The target was the phosphocarrier protein HPr.

Target sequence: MGVGSVERAITVAATAGLHARPAAEFVRLASAHPGAVEVRAEGRPPVDGASILGLMTLDVDRGETIVVAVDGPEAEALLDRLEAILDPG

Starting nanobody, numbered sequentially along the chain: QVQLVESGGGLVQAGGSLRLSCAASGSISRILLMGWYRQAPGKQRELVATINSGGRIYYADSVKGRFTISRDNAKNTVYLQMNSLKPEDTAVYYCRHIIWSSGRLTYYWGQGTQVTVSS

The predicted pose of the binder on its target:
């Protein structure tokens, strides 16, 4: 992660967790971002937020908390969009 | 480094209310999340409620509408107001923080406070 990294903890409220549709949308947004997107869950290695296989490896269900770190321009705005995918409401 | 101390537990009749507090002390950097978990005898620890640094709140389905999480950032303290308590809410309640410091995530737990709801 470079200078200007922003981190946010997100408790996943989406019924499907970080699987299926929510994971696909997450990857789509992260893949379009010009900087790095990293996802961490307690007790698991960090993964690339732009990797669907990486996110599936985390195996994050509804009610679990992840930490998303974003580097690059408009990191807070991306985090807002990613949080809305995982915590619709 | 960081120490979490819960308080406010006790014995209460069904339908009653309790307010839990959790104060954090020590070398506190960026708190990304404050939360409450609980564990009943013979069961796995389960999430009750969280509030993140941006103020976004999550509740477990079993407590929605009855419990309210809040915080006082000046005191590094998180609260859980528990209303309309049921015997099923009987558990040890644990405070949890996720703290970011020097590029590292650290997960902190309190010692727990007993809540007992009698029928």

All structures and binding effects described here are model predictions, not experimental findings.

## Design 1: G103T/Y107T

Applied to the starting nanobody, G103T/Y107T was predicted to strongly disfavor binding. In CDR3, G103 had only grazed target R40, while Y107 had rested against target E42. The variant could not be placed reliably on HPr. Losing the aromatic ring or stiffening the loop at the glycine could each have been responsible.

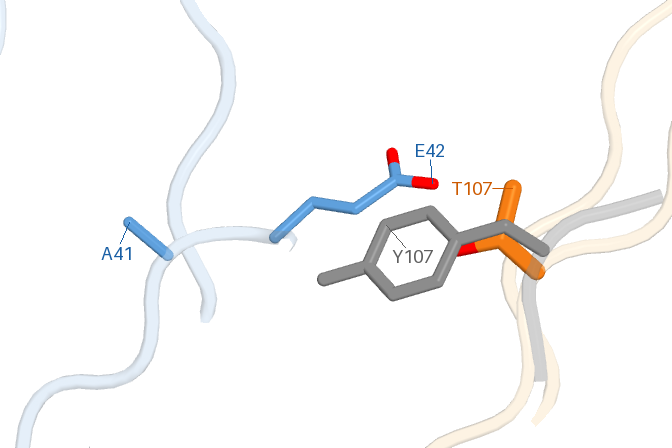
Y107T near target A41 and E42, with the old side chain in gray, the new one in orange and target residues in blue. These views use one predicted model apiece and draw its polar contacts as dashes; only those that persist from model to model count as bonds in the text.

## Design 2: L33F/R56P

Binding-wise, the L33F/R56P variant was severely impaired in the prediction. L33 in CDR1 had lain against target A9. R56 in CDR2 had contacted target E83 and D87, holding D87 through a salt bridge and a backbone hydrogen bond. No dependable pose emerged. Proline cannot supply those polar bonds and phenylalanine may have been too bulky, but their effects were not separated.

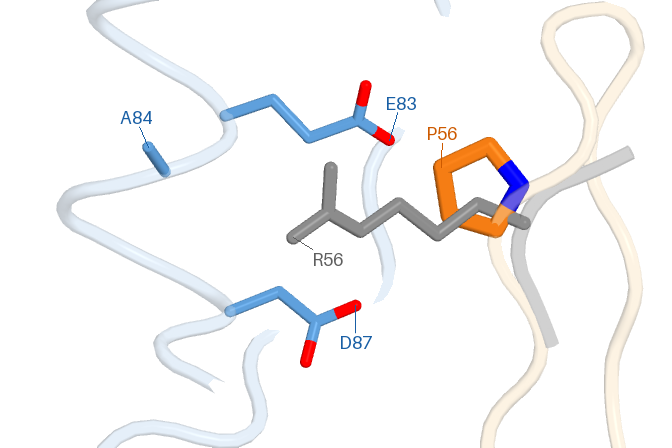
R56P laid onto the earlier design's pose, with target E83, A84 and D87.

## Design 3: R30D/L105Y

With R30D/L105Y, the binder was expected to bind far less avidly. R30 in CDR1 had formed a salt bridge with target E7, and L105 in CDR3 had sat against target R40 and V67. The variant's position was uncertain. An aspartate would probably repel E7, and a tyrosine might not fit the leucine's space.

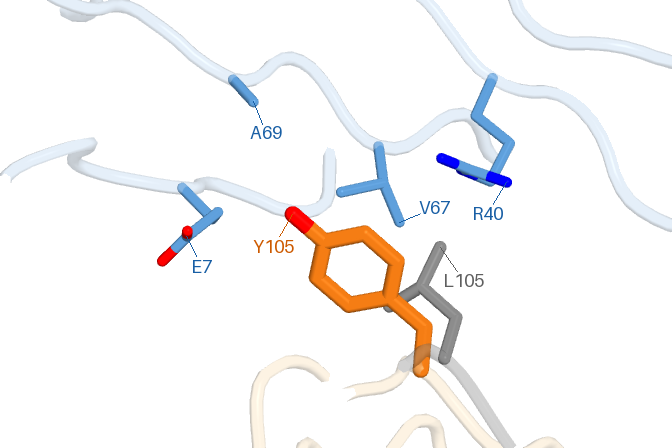
L105Y with target E7, R40, V67 and A69.

## Design 4: Y107H

On its own, Y107H heavily disfavored predicted binding. The tyrosine's contact with target E42 gave way to a complex with no trustworthy pose. Histidine is aromatic too, but smaller and more polar, which suggested that this CDR3 position needed a broad surface.

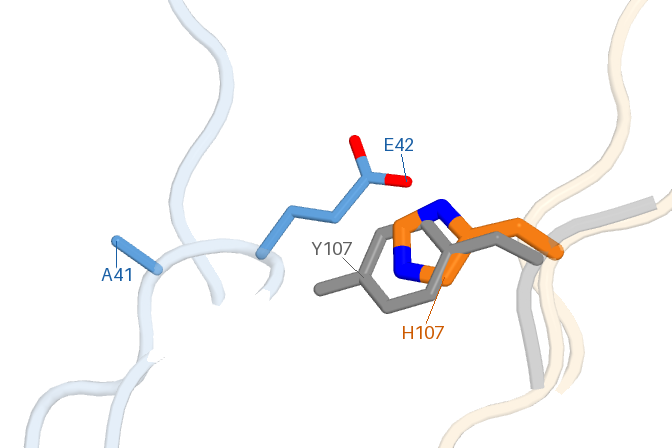
Y107H beside target A41 and E42.

## Design 5: L32A

Modelled binding was badly impaired in the L32A variant. L32 in CDR1 had made a hydrophobic contact with V67, on a target strand, and with alanine the binder found no convincing placement. A methyl group was probably too short to cover that valine.

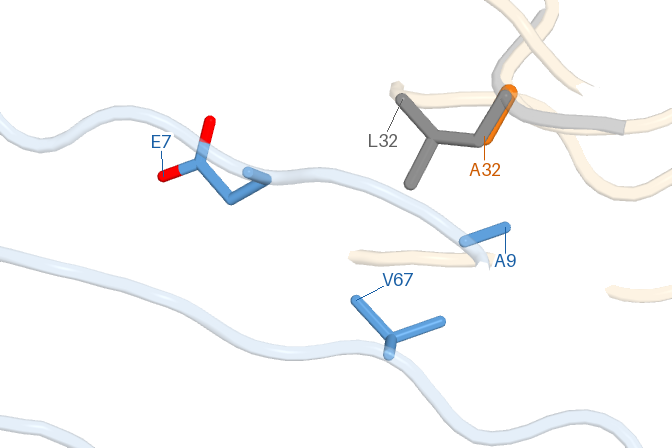
L32A overlaid on the earlier design's pose, with target E7, A9 and V67.

## Design 6: W100R/Y107W

With W100R/Y107W, the binder was predicted to bind more avidly, and this design replaced the starting nanobody as the incumbent. In CDR3, W100 had leaned on target E7 and R40. Arginine instead formed a salt bridge with E7, although it brought a like charge close to R40.

Where Y107 had contacted only target E42, W107 spread across R40, A41, E42, I66 and V67 and hydrogen-bonded to T65, including its backbone. Tryptophan's large ring suited this mix of hydrophobic groups and long side chains. Either replacement, or both, could have produced the gain.

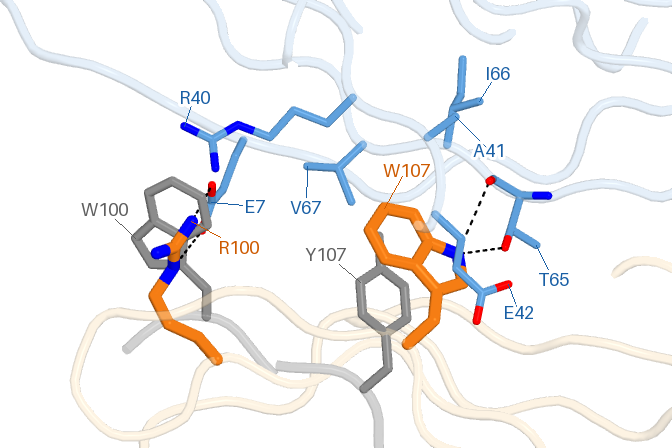
W100R/Y107W with target E7, R40, A41, E42, T65, I66 and V67.

## Design 7: R56G

Applied to the incumbent, R56G sharply disfavored computed binding. R56 had formed salt bridges with target E83 and D87 and bonded to the D87 backbone, whereas glycine merely brushed E83. The salt bridge from binder R30 to target E7 also disappeared. The acidic patch appeared to need a long, positive side chain that could reach it.

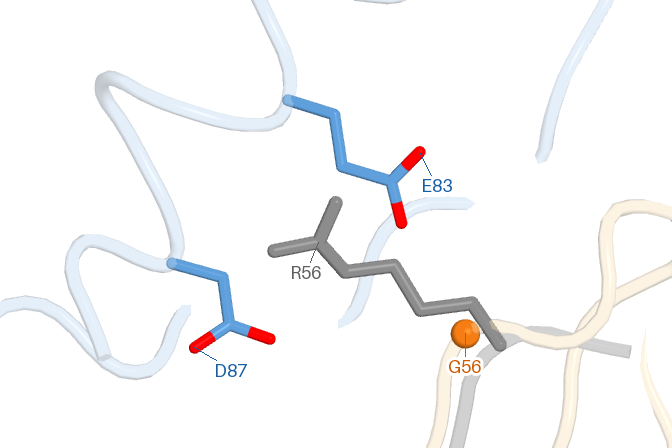
R56G near target E83 and D87.

## Design 8: R96M/W107M

The R96M/W107M variant showed impaired binding in the model. In CDR3, R96 had formed a salt bridge with target E42, while M96 made no lasting contact. M107 kept only E42 from the tryptophan's wide footprint. The lost charge pair and the smaller contact surface were both plausible causes.

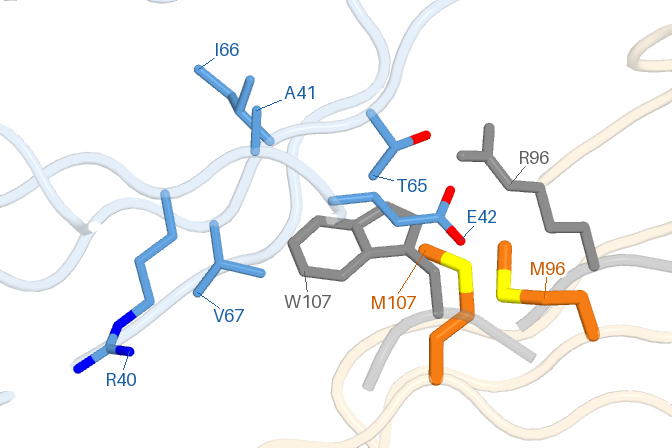
R96M/W107M with target R40, A41, E42, T65, I66 and V67.

## Design 9: L33Q/R56K

With L33Q/R56K, the binder was expected to hold HPr more tightly, and the variant became the incumbent. Q33 retained the leucine's contacts with target A9 and T65 and added hydrogen bonds to T11 and T65. An amide is a natural partner for these threonines, whose hydroxyls leucine cannot bond to.

K56 still lay against target E83 and D87 and kept the salt bridge to D87, but gave up the E83 bridge and the backbone bond. The new glutamine bonds offered a tempting explanation, though neither replacement was tested alone.

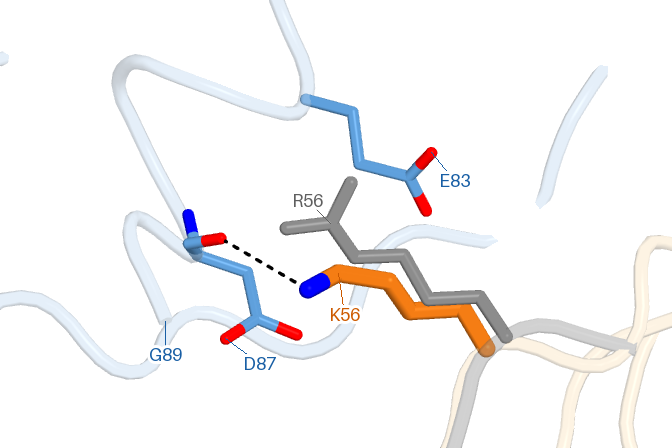
R56K with target E83, D87 and G89.

## Design 10: K56R/R100W

Introduced into the incumbent, K56R/R100W was predicted to disfavor binding. R56 regained its salt bridge to target E83 and its bond to the D87 backbone. W100 touched and hydrogen-bonded to target E7 but could not preserve the salt bridge, and binder L32 lost contact with E7. The richer bonding at position 56 was not enough to favor the pair.

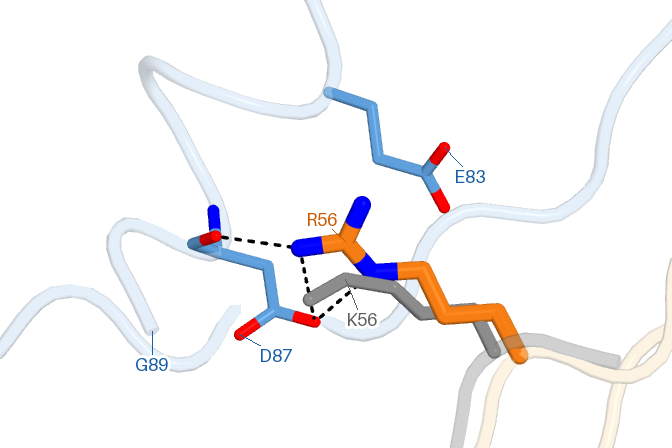
K56R beside target E83, D87 and G89.

## Design 11: R30V/I98L

Predicted binding was impaired for R30V/I98L. V30 had no steady contact where arginine had paired with target E7. In CDR3, I98 had nestled against target T65 and V67, but leucine only skimmed A9 and V67. Binder L32 also came away from V67. The lost charge, the altered branching or both may have loosened the fit against the strands.

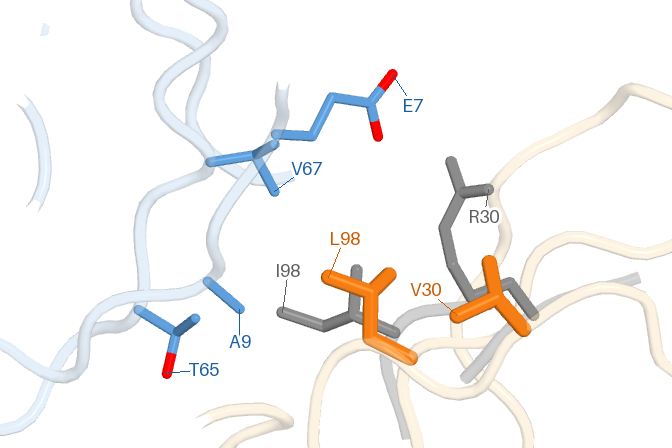
R30V/I98L with target E7, A9, T65 and V67.

## Design 12: L105R

With L105R, the binder was predicted to bind much less avidly. L105 had covered target V67, and the arginine variant had no reliable pose. A positive charge next to that hydrophobic residue, and near target R40, was probably a poor match.

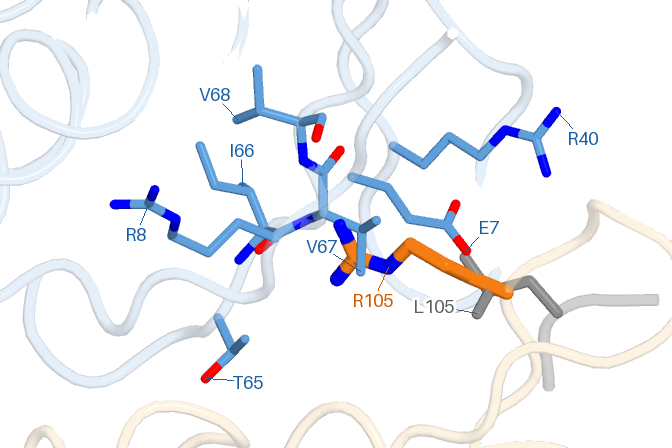
L105R laid onto the earlier design's pose, with target residues including E7, R40, T65 and V67.

## Design 13: L32T

Applied to the incumbent, L32T strongly disfavored modelled binding. Leucine had rested on target E7 and V67. Threonine hydrogen-bonded to E7 and contacted R8, A9 and V67, so the contacts alone did not explain the drop. Together with L32A, the result suggested that leucine's hydrophobic bulk mattered here.

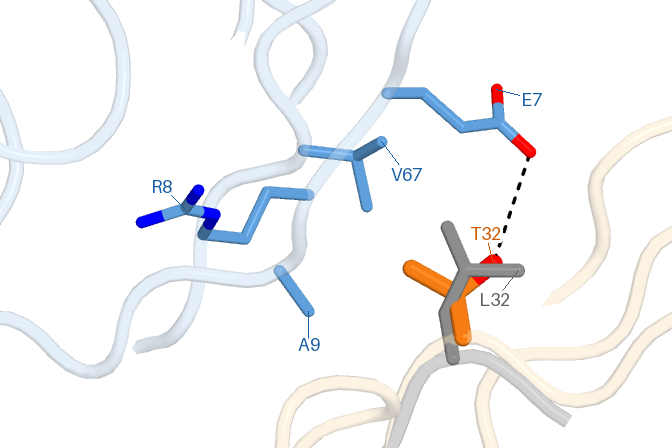
L32T with target E7, R8, A9 and V67.

## Design 14: Y58N

Binding-wise, the Y58N variant was improved in the prediction, and it took over as the incumbent. Y58 in CDR2 had lain against target T11 and A13. Asparagine kept T11 and exchanged A13 for contact and a hydrogen bond with D87. Binder K56 lost its salt bridge to D87, while framework Y37 gained a bond to the backbone of target G63. The compact amide seemed to suit this polar spot and may have let the binder settle differently.

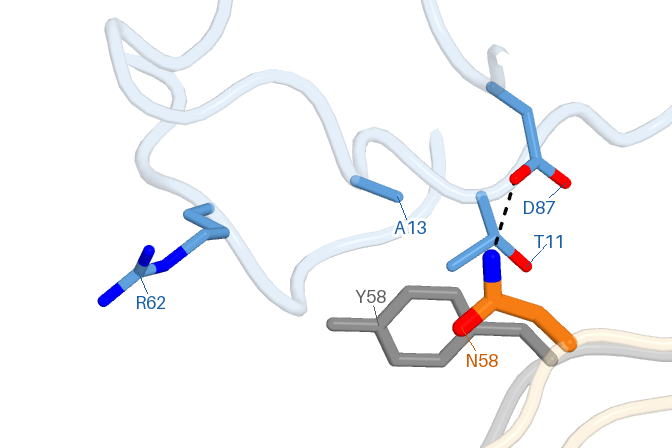
Y58N with target T11, A13, R62 and D87.

## Design 15: M34T/R100W

With M34T/R100W, the binder was expected to bind less avidly. Position 34 in CDR1 had no persistent target contact before or after. W100 gave up the salt bridge to target E7 and only grazed R40. As in design 10, this hinted that arginine was worth its proximity to R40, although M34T could have acted through the nanobody's fold.

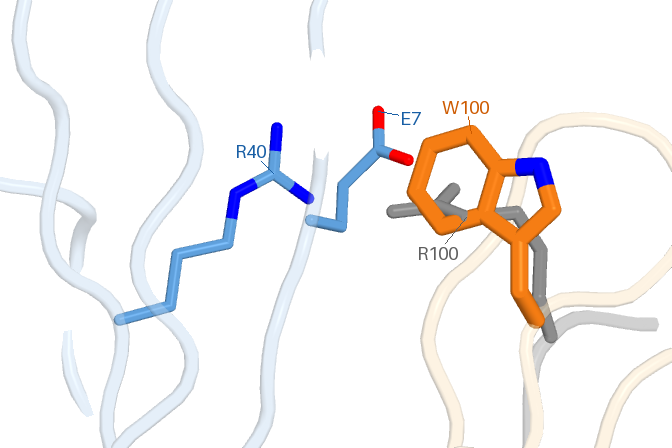
R100W near target E7 and R40.

## Design 16: L32W/N52M

Made in the incumbent, L32W/N52M greatly disfavored predicted binding. L32 had contacted target E7 and V67, and N52 in CDR2 had hydrogen-bonded to target E83 and the A9 backbone. The variant could not be positioned with confidence. Methionine cannot reproduce the amide's bonds, and tryptophan may have overfilled the leucine's site.

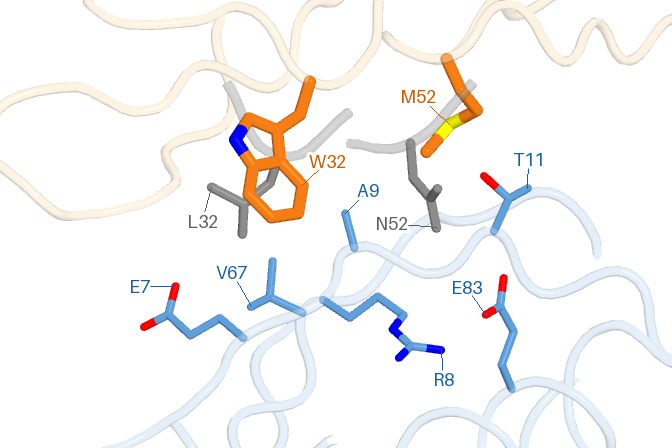
L32W/N52M with target E7, R8, A9, T11, V67 and E83.

## Design 17: N58K

Computed binding was impaired in the N58K variant. Lysine turned the hydrogen bond with target D87 into a salt bridge but lost contact with T11. Binder K56 gained salt bridges to target E83 and D87, while binder N52 lost its bond to E83. Extra charge pairs evidently did not make up for the short amide's fit, perhaps because salt bridges exposed to water often add little.

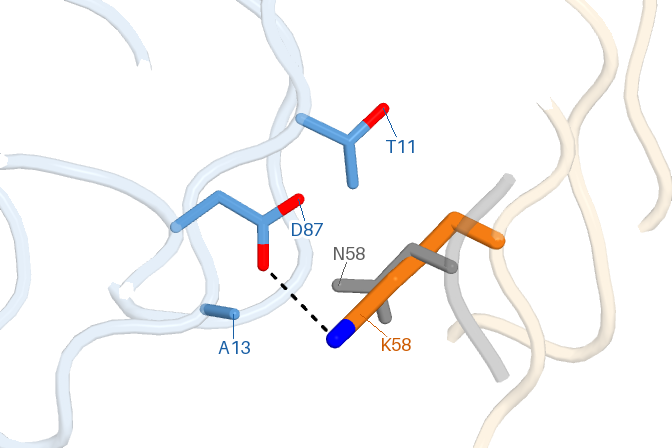
N58K with target T11, A13 and D87.

## Design 18: I98V

With I98V, the binder was predicted to bind about as before, so the incumbent stayed. Valine touched target T65 and V67 more lightly than isoleucine had, while binder R96 and W107 gained hydrogen bonds to T65. Those bonds may have offset the missing carbon, and valine preserved isoleucine's branching near the backbone.

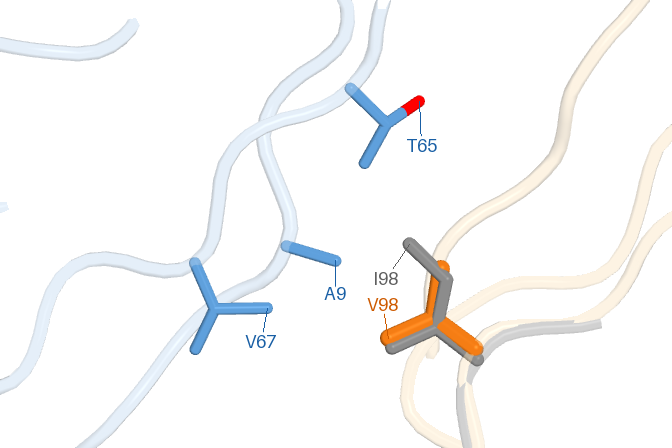
I98V with target A9, T65 and V67.

## Design 19: T50I/L105Q

Applied to the incumbent, T50I/L105Q was predicted to disfavor binding severely. In CDR2, I50 still touched target T11 but lacked the threonine's hydrogen bond. Q105 kept the leucine's contact with target V67 and added R40, while framework Y37 and L47 both lost target G63. The pair traded a polar bond for a greasy contact and put an amide against a valine, and either mismatch could have been costly.

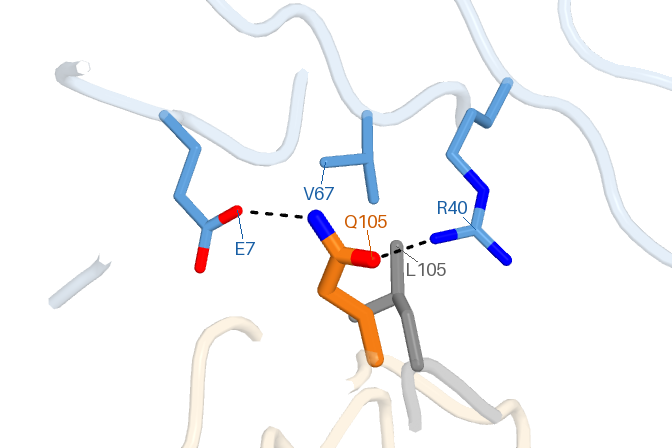
L105Q with target E7, R40 and V67.

## The final design

The best overall was design 14, which carried L33Q/R56K/Y58N/W100R/Y107W. It had a confidently modelled interface and far better predicted binding than the starting nanobody.

Final sequence: QVQLVESGGGLVQAGGSLRLSCAASGSISRILQMGWYRQAPGKQRELVATINSGGKINYADSVKGRFTISRDNAKNTVYLQMNSLKPEDTAVYYCRHIIRSSGRLTWYWGQGTQVTVSS

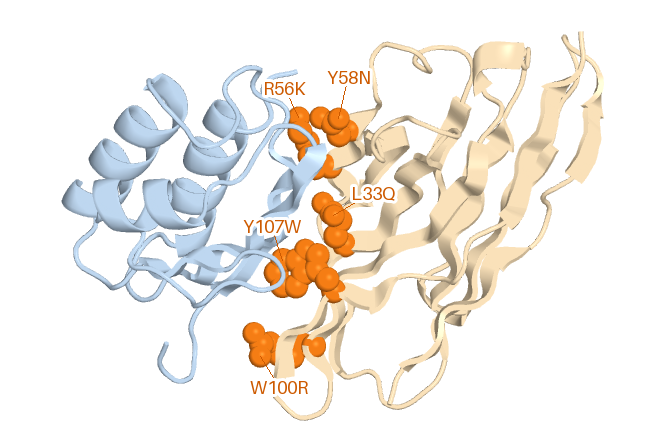
The final complex, with the target in pale blue, the binder in pale orange and side chains that differ from the start as orange spheres.

## What HPr wants from a binder

The predictions favored hydrophobic cover for target V67, supplied by binder L32, I98, L105 and W107. Leucine was preferred at 32 and 105, isoleucine or valine served at 98, and the broad tryptophan at 107 reached across target R40, A41 and E42.

Around that center, they favored hydrogen-bonding side chains: binder Q33 for target T11 and T65, T50 for T11, N52 for E83 and the A9 backbone, and N58 for D87. Positive residues faced the acidic edges, with binder R30 and R100 at target E7 and K56 by E83 and D87. Several of these preferences rested on paired replacements and were less certain.

The predictions argued against shrinking position 32, charging 105, putting a small polar ring at 107 or stripping the side chain from 56. They also cautioned against adding salt bridges at the expense of fit, since a neutral asparagine at 58 was favored over lysine even beside an aspartate.